The starting design is a 68-residue helical minibinder that rests mainly its third helix against a DUF4274 domain-containing protein from an unclassified Acidovorax.

Target: MTPTHTVDRVAQALECGYDEMCTLVTHFTTSDQLDRFSRSYNANDGFEPLCCVVGHPECGAGTALFIYWQFHELLGDPQARATLDGEPARWNANALLCAIEQRYPDGFRLQGIACDPIADCARAFGPAYVESIRAQHKGSPLMQPPPAPSDAKESPR

Starting binder: SKEEKEKFEKERDELEKKYFELMSQPEPSKEKLKELAEEMKKFINENKEYRGYLIYIIIVVLESRISQ

This is the structural model for those sequences.
Amino acid sequence: MTPTHTVDRVAQALECGYDEMCTLVTHFTTSDQLDRFSRSYNANDGFEPLCCVVGHPECGAGTALFIYWQFHELLGDPQARATLDGEPARWNANALLCAIEQRYPDGFRLQGIACDPIADCARAFGPAYVESIRAQHKGSPLMQPPPAPSDAKESPR
Amino acid sequence: SKEEKEKFEKERDELEKKYFELMSQPEPSKEKLKELAEEMKKFINENKEYRGYLIYIIIVVLESRISQ
């Protein structure tokens, strides 16, 4: 017997109430589900579901990089980040950024994404803007392009 | 509604553009930083049903720069 019903768990999580989102995210089983959720989720609603993505054992490094660069405004302003210390998780972007920084990349699955969030940021806001951030984070692997998607690594050859 | 969400997102994008134009300057005017912060606070207060935690982050950044 094979499973005959495939419920789109990502669509369910995106459409549920805010307070249920982390529960549904914890039920994801693949890096692709976490990536699809993260790219569709509107962070303006609060950051706890993204914390749940980052804390999930299947979270890919590419997804973590994508989430990290969603907060590019804070990456250039360490004083602003510090003002968020102790704030509730719903808006505490610094706690989320620190959770990524502590584990990236080796604490995440070696799984990339099809896009380059840093190049996207440079395209949207200018390369000088991105370089101003990168200058403040010299040596950080979070300032480098994401790893290749896993199917590219698993291809024969 | 869908129309209201699209209007909110368009206004949010316009405010983000103002932020990037202002912050691309080496020494942005504190007066302009304050004006934008107040405009963004008004936007959030007028659109509470859509929540704006990313806009709140920008406000936090602007307030930090005003205090420096």
């Amino acid at each position: 017997m094979t499973p005959t019903h495939t419920v789109d768990r990502v669509a369910q999580a995106l459409e549920c109430g805010y307070d249920e989102m982390c529960t549904l995210v914890t039920h994801f089983t693949t890096s692709d589900q976490l990536d699809r959720f993260s790219r569709s989720y509107n962070a303006n609603d609060g950051f706890e579901p993204l914390c749940c993505v980052v804390g999930h054992p299947e979270c890919g490094a590419g997804t973590a990089l994508f989430i990290y660069w969603q907060f590019h405004e804070l990456l250039g302003d360490p004083q602003a980040r510090a003002t968020l210390d102790g704030e509730p998780a719903r808006w505490n972007a610094n706690a989320l950024l620190c959770a990524i920084e502590q584990r990236y990349p080796d604490g995440f699955r070696l799984q990339g994404i099809a896009c380059d969030p840093i190049a996207d940021c440079a395209r949207a806001f200018g390369p000088a803007y991105v370089e101003s951030i990168r200058a403040q984070h010299k040596g950080s692997p979070l300032m480098q392009p994401p790893p290749a998607p896993s199917d590219a690594k698993e291809s024969p050859r | 509604s869908k129309e209201e969400k699209e209007k909110f997102e368009k206004e949010r994008d316009e405010l983000e553009k103002k932020y990037f134009e202002l912050m691309s300057q080496p020494e942005p005017s504190k007066e302009k930083l304050k004006e934008l912060a107040e405009e963004m606070k008004k936007f959030i207060n007028e659109n509470k049903e859509y929540r704006g935690y990313l806009i709140y982050i920008i406000i936090v950044v602007l307030e930090s720069r005003i205090s420096q």

All structures and binding effects here come from computation, not experiment. Binder Y53, L54 and I57 gather around target N44 and F47, while Y19 and F20 on the binder's first helix reach target E73 and F125. Each step modifies the baseline, the best design so far.

Step 1 is Y19F/F20Y, where Y19 touches target E73 and F20 touches target F125. The pair is predicted to be harmless, and the baseline stays. F19 keeps its contact, while Y20 adds target H72 and a hydrogen bond to E73. These additions bring no evident net gain.

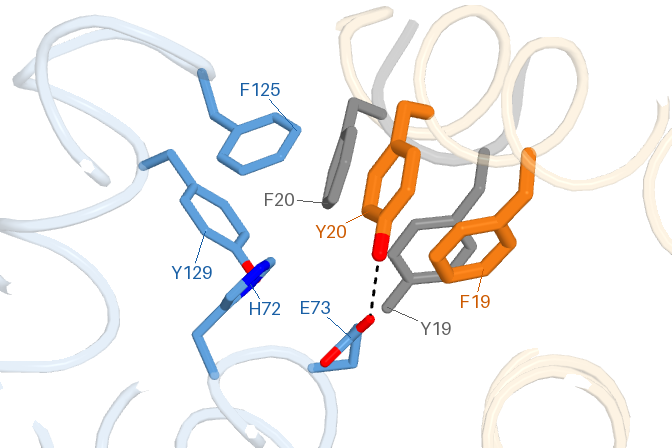
Y19F/F20Y beside target H72, E73, F125 and Y129, with old side chains gray, new ones orange and target residues blue. Throughout, dashed lines are the polar contacts of just the one model drawn; the text follows the consensus of the predictions, so the two can differ.

Step 2, R51H, replaces a loop arginine lying against target D45 and near the likewise positive R90. Predicted binding is about the same, so R51 stays. Histidine only grazes target N44, D45 and R90; reduced repulsion may offset reduced contact.

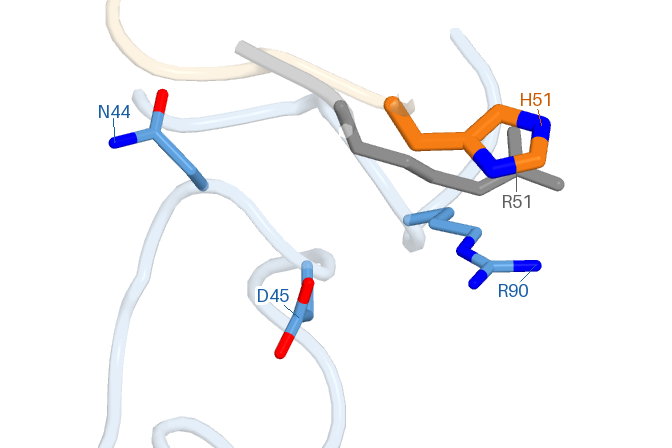
R51H near target N44, D45 and R90.

Step 3, F20W, enlarges the ring touching target F125. It is predicted to be harmless and is not kept. Tryptophan also reaches target H72 and Y129, but binder I57 loses target A93, possibly an even trade.

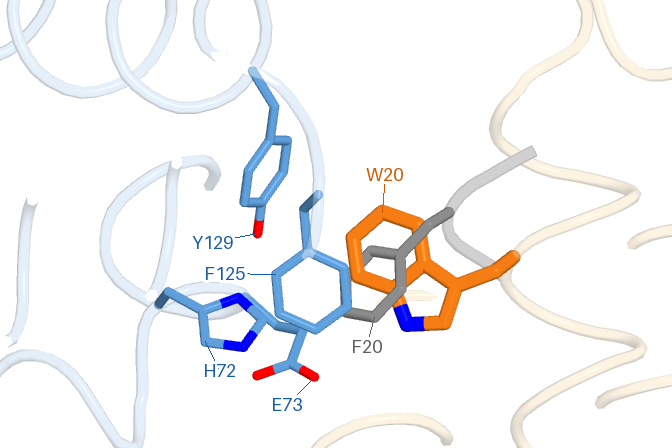
F20W with target H72, E73, F125 and Y129.

Step 4 is Y56H/R65G in the third helix, where Y56 leans on target W91 and R65 skims target D77. This is predicted to weaken binding greatly and is dropped. The binder cannot be placed reliably, leaving no contacts to interpret. A smaller ring or a helix-loosening glycine could be responsible.

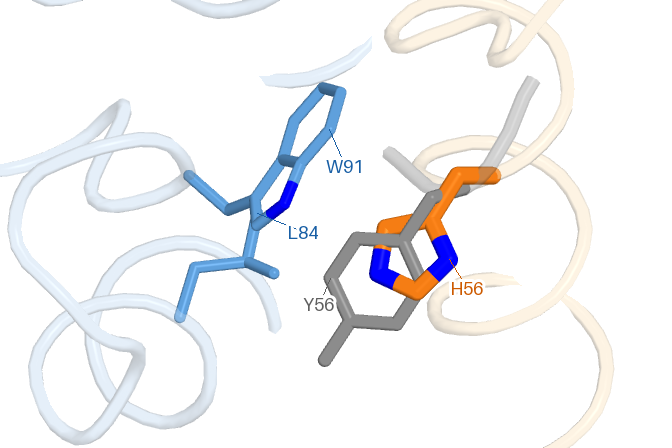
Y56H with target L84 and W91.

Step 5, L54F, replaces a leucine nestled among target A43, N44, F47 and F71. Little change in binding is predicted, and L54 stays. Phenylalanine keeps the backbone hydrogen bond to target N44 and exchanges F47 for Q70, while binder I57 loses target A93. The ring seems to shift the packing without improving it.

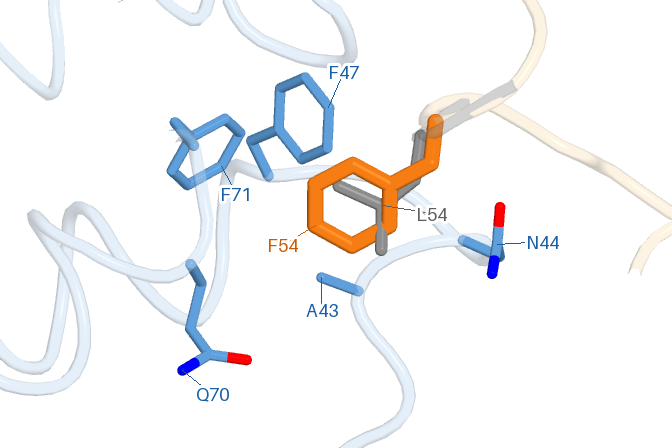
L54F among target A43, N44, F47, Q70 and F71.

Step 6 is V61L/Q68D; V61 touches target E73, and the terminal Q68 hydrogen-bonds to target Q79. Predicted to be harmful, the pair is set aside. L61 adds target L74 and D77, but D68 has no stable partner and binder Y19 loses target E73. Those losses may outweigh the extra packing.

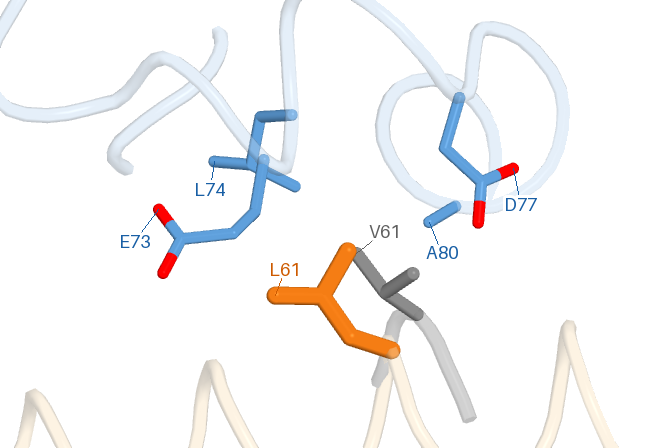
V61L near target E73, L74, D77 and A80.

Step 7, I57S/V61I, changes the isoleucine against target F47, L74 and A93 and the valine against target E73. It is predicted to weaken binding sharply and is discarded. No dependable bound arrangement emerges. A small polar serine probably suits that hydrophobic patch poorly, though neither replacement is tested alone.

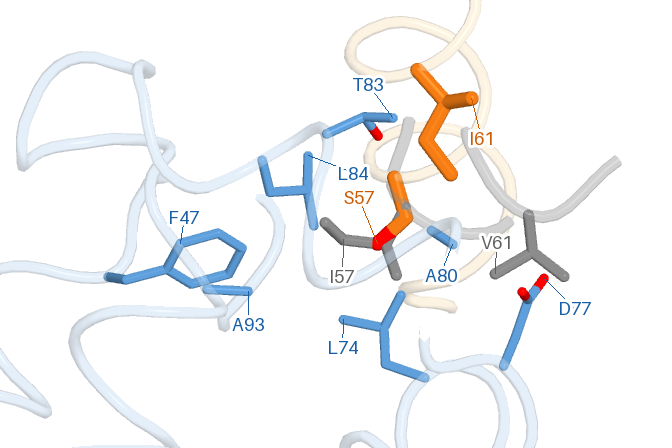
I57S/V61I with target residues including F47, L74, L84 and A93.

Step 8, Y19S/Q68S, shortens the residues meeting target E73 and Q79, respectively. The change is predicted to be harmless, and the baseline stands. Neither serine holds a lasting contact, suggesting that both original interactions are dispensable here.

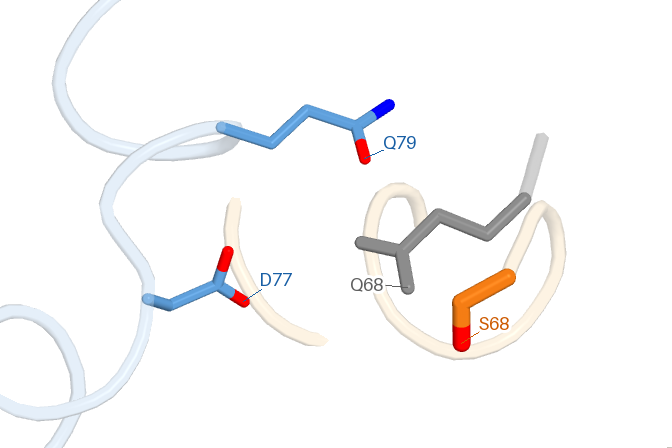
Q68S near target D77 and Q79.

Step 9, G52S, replaces a loop glycine that brushes target N44. It is predicted to strengthen binding and becomes the baseline. Serine touches that residue just as lightly, so its contacts do not explain the gain. Being less flexible than glycine, it may steady the loop.

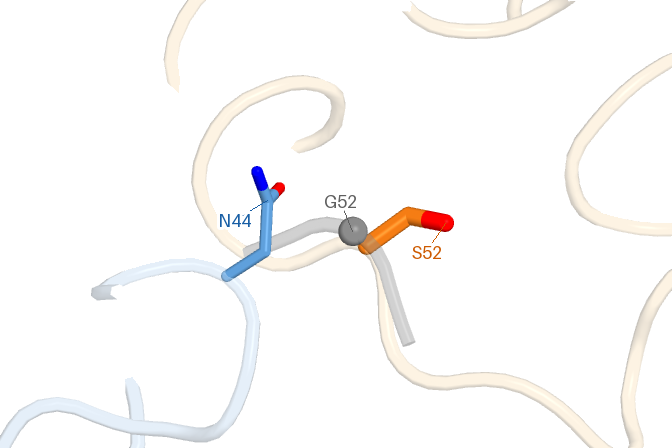
G52S beside target N44.

Step 10 is F20Y/S52F. F20 now touches target H72 and F125, and S52 brushes target N44. Weaker binding is predicted, so neither is kept. Y20 hydrogen-bonds to target E73 but loses H72, and F52 makes a main-chain hydrogen bond with target N44. A bulky ring may fit the loop poorly, but the two effects are not separated.

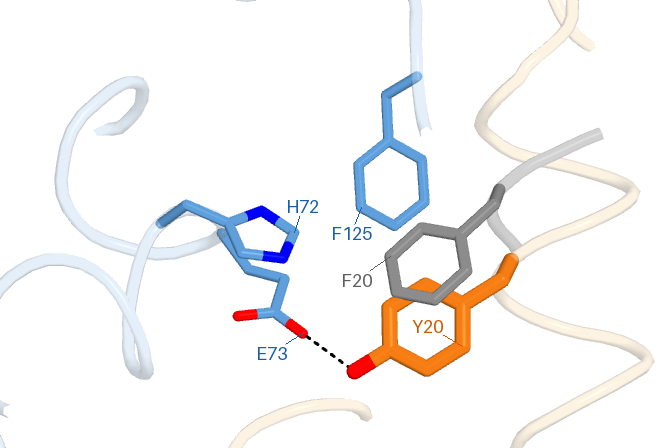
F20Y with target H72, E73 and F125.

Step 11, S52Q/L54R, replaces the serine near target N44 and the leucine against target A43, N44 and F47. The pair is predicted to be harmful and is dropped. Q52 rests on target N44, while R54 leaves target F47, hydrogen-bonds to the backbone of Q70 and forms a salt bridge with E73. Binder V60 gains target L84, but binder R12 and R51 lose interactions with target N44 and D45, hinting at a disturbed loop.

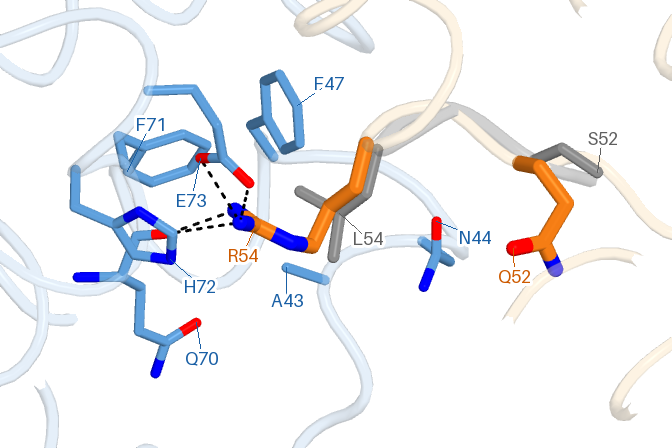
S52Q/L54R with target residues including N44, F47, Q70 and E73.

Step 12, Y53W, replaces a tyrosine surrounded by target N44, D45, G46, F47, R90 and W91. It is predicted to be very harmful, and Y53 stays. Tryptophan retains only target W91 and a backbone hydrogen bond to N44. Despite some new contacts nearby, binder R12 and R51 lose the same interactions as in step 11. The larger ring apparently fits the tyrosine's site badly.

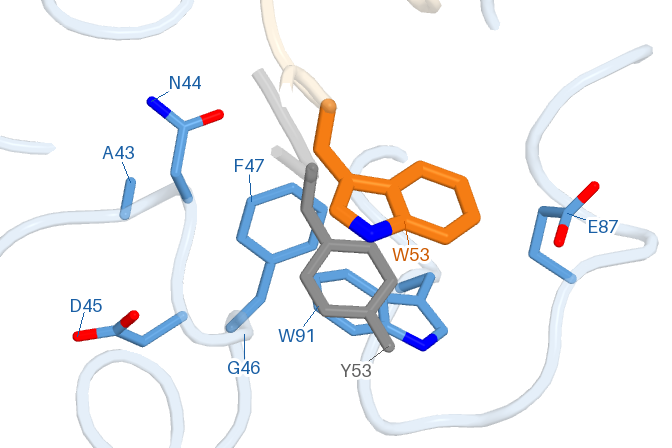
Y53W with target residues including N44, F47 and W91.

Step 13, Y53L/V60T, changes that same tyrosine and the valine touching target A80. Binding is predicted to weaken greatly, so the baseline holds. L53 lacks the contacts with target D45 and R90, T60 adds target L84, and the binder's R12 and R51 interactions vanish again. Lost aromatic surface or added polarity could each contribute.

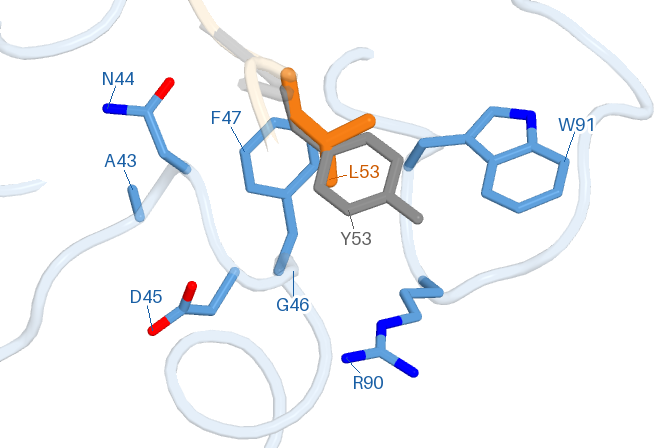
Y53L with target residues including D45, F47, R90 and W91.

Step 14 is L54R alone, at the leucine touching target A43, N44 and F47. It is predicted to be harmless and is not kept. Arginine forms the salt bridge with target E73, and binder I55 gains a backbone hydrogen bond to target N44, perhaps balancing the lost contact with target F47. The comparison implicates S52Q in step 11, at least alongside R54.

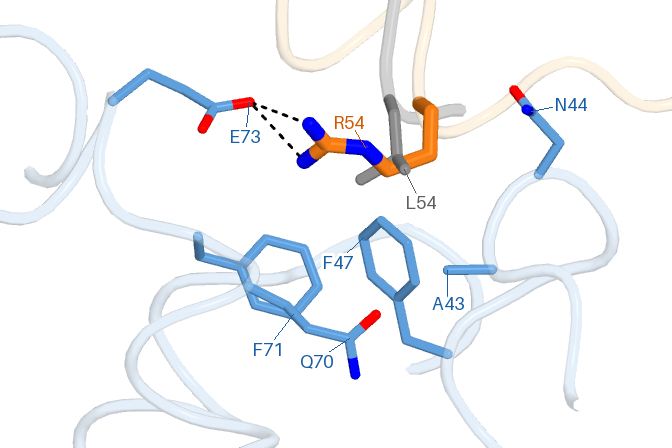
L54R among target A43, N44, F47, Q70, F71 and E73.

Step 15 combines Y53W/L54R, replacing neighbors that both touch target N44 and F47. Together they are predicted to strengthen binding, and both enter the baseline. W53 now lies against target A43, N44, F47 and F71, the patch originally covered by binder L54. R54 hydrogen-bonds to target H72 and the Q70 backbone and forms a salt bridge with E73. Binder Y56 gains target L84 and a hydrogen bond to E87, and binder F20 gains target Y129. Arginine probably frees the hydrophobic patch for tryptophan by turning toward polar partners, which would explain why neither helps alone.

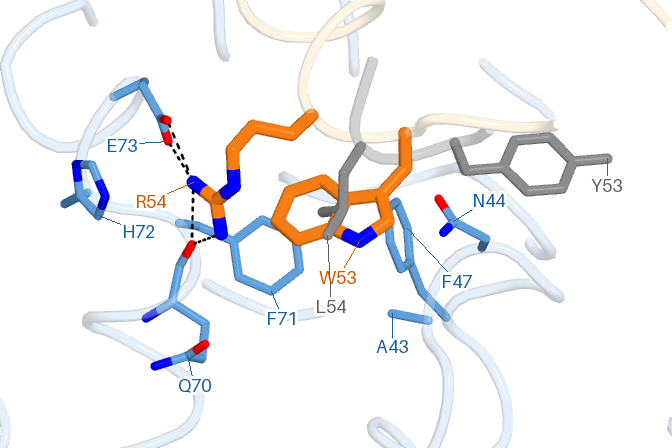
Y53W/L54R with target A43, N44, F47, Q70, F71, H72 and E73.

Step 16 is F20Y/R51H. F20 touches target H72, E73, F125 and Y129; R51 hydrogen-bonds with target N44, touches W91 and sits near R90. The pair is predicted to be helpful and is carried forward. Y20 keeps the ring's contacts and adds a hydrogen bond to target E73. H51 gives up the hydrogen bonds but still touches target N44 and W91, without the like-charge approach to R90. Either change may contribute. Steps containing them gave no gain earlier, so the benefit may depend on their pairing or on the rearranged interface.

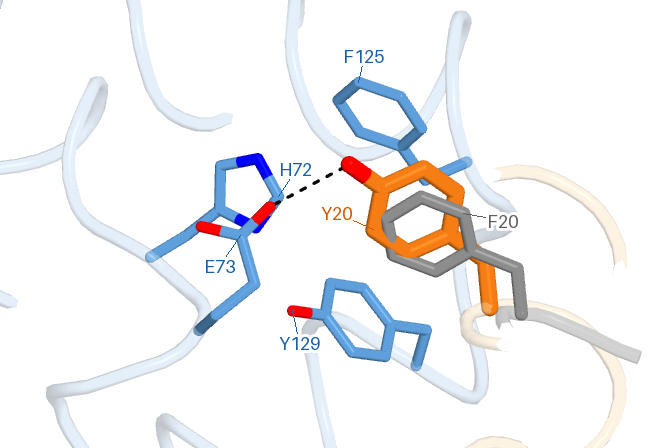
F20Y against target H72, E73, F125 and Y129.

The best design overall carries F20Y/R51H/G52S/Y53W/L54R. It is predicted to bind far more strongly than the start, with a confidently modelled interface.

Final binder: SKEEKEKFEKERDELEKKYYELMSQPEPSKEKLKELAEEMKKFINENKEYHSWRIYIIIVVLESRISQ

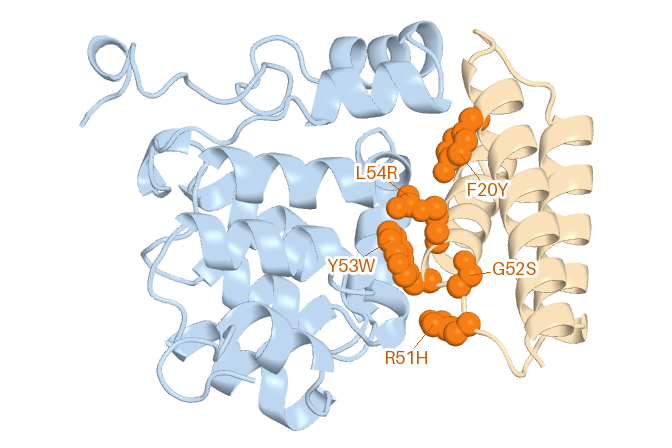
The final complex, with the target pale blue, the binder pale orange and side chains that differ from the start as orange spheres.

For this target, the predictions favor a hydrophobic center bordered by polar partners for its acidic residues. Binder position 53 takes tryptophan against target F47 and F71, provided position 54 is an arginine reaching target E73. Nonpolar I57 and V60 extend the binder's center across target L74, A80 and L84. At the border, binder Y20 and Y56 offer both rings and hydrogen bonds, to target E73 and E87 respectively, while binder S64 and R65 engage target D77. The binder loop does best with a small serine at 52 and, alongside Y20, histidine at 51. Binder positions 19 and 68 appear more tolerant.

The predictions argue against Y53W without L54R. On the less direct evidence of paired replacements, they also disfavor bulk at binder position 52, smaller side chains at 53 or 56, polar ones at 57 or 60, and glycine within the third helix.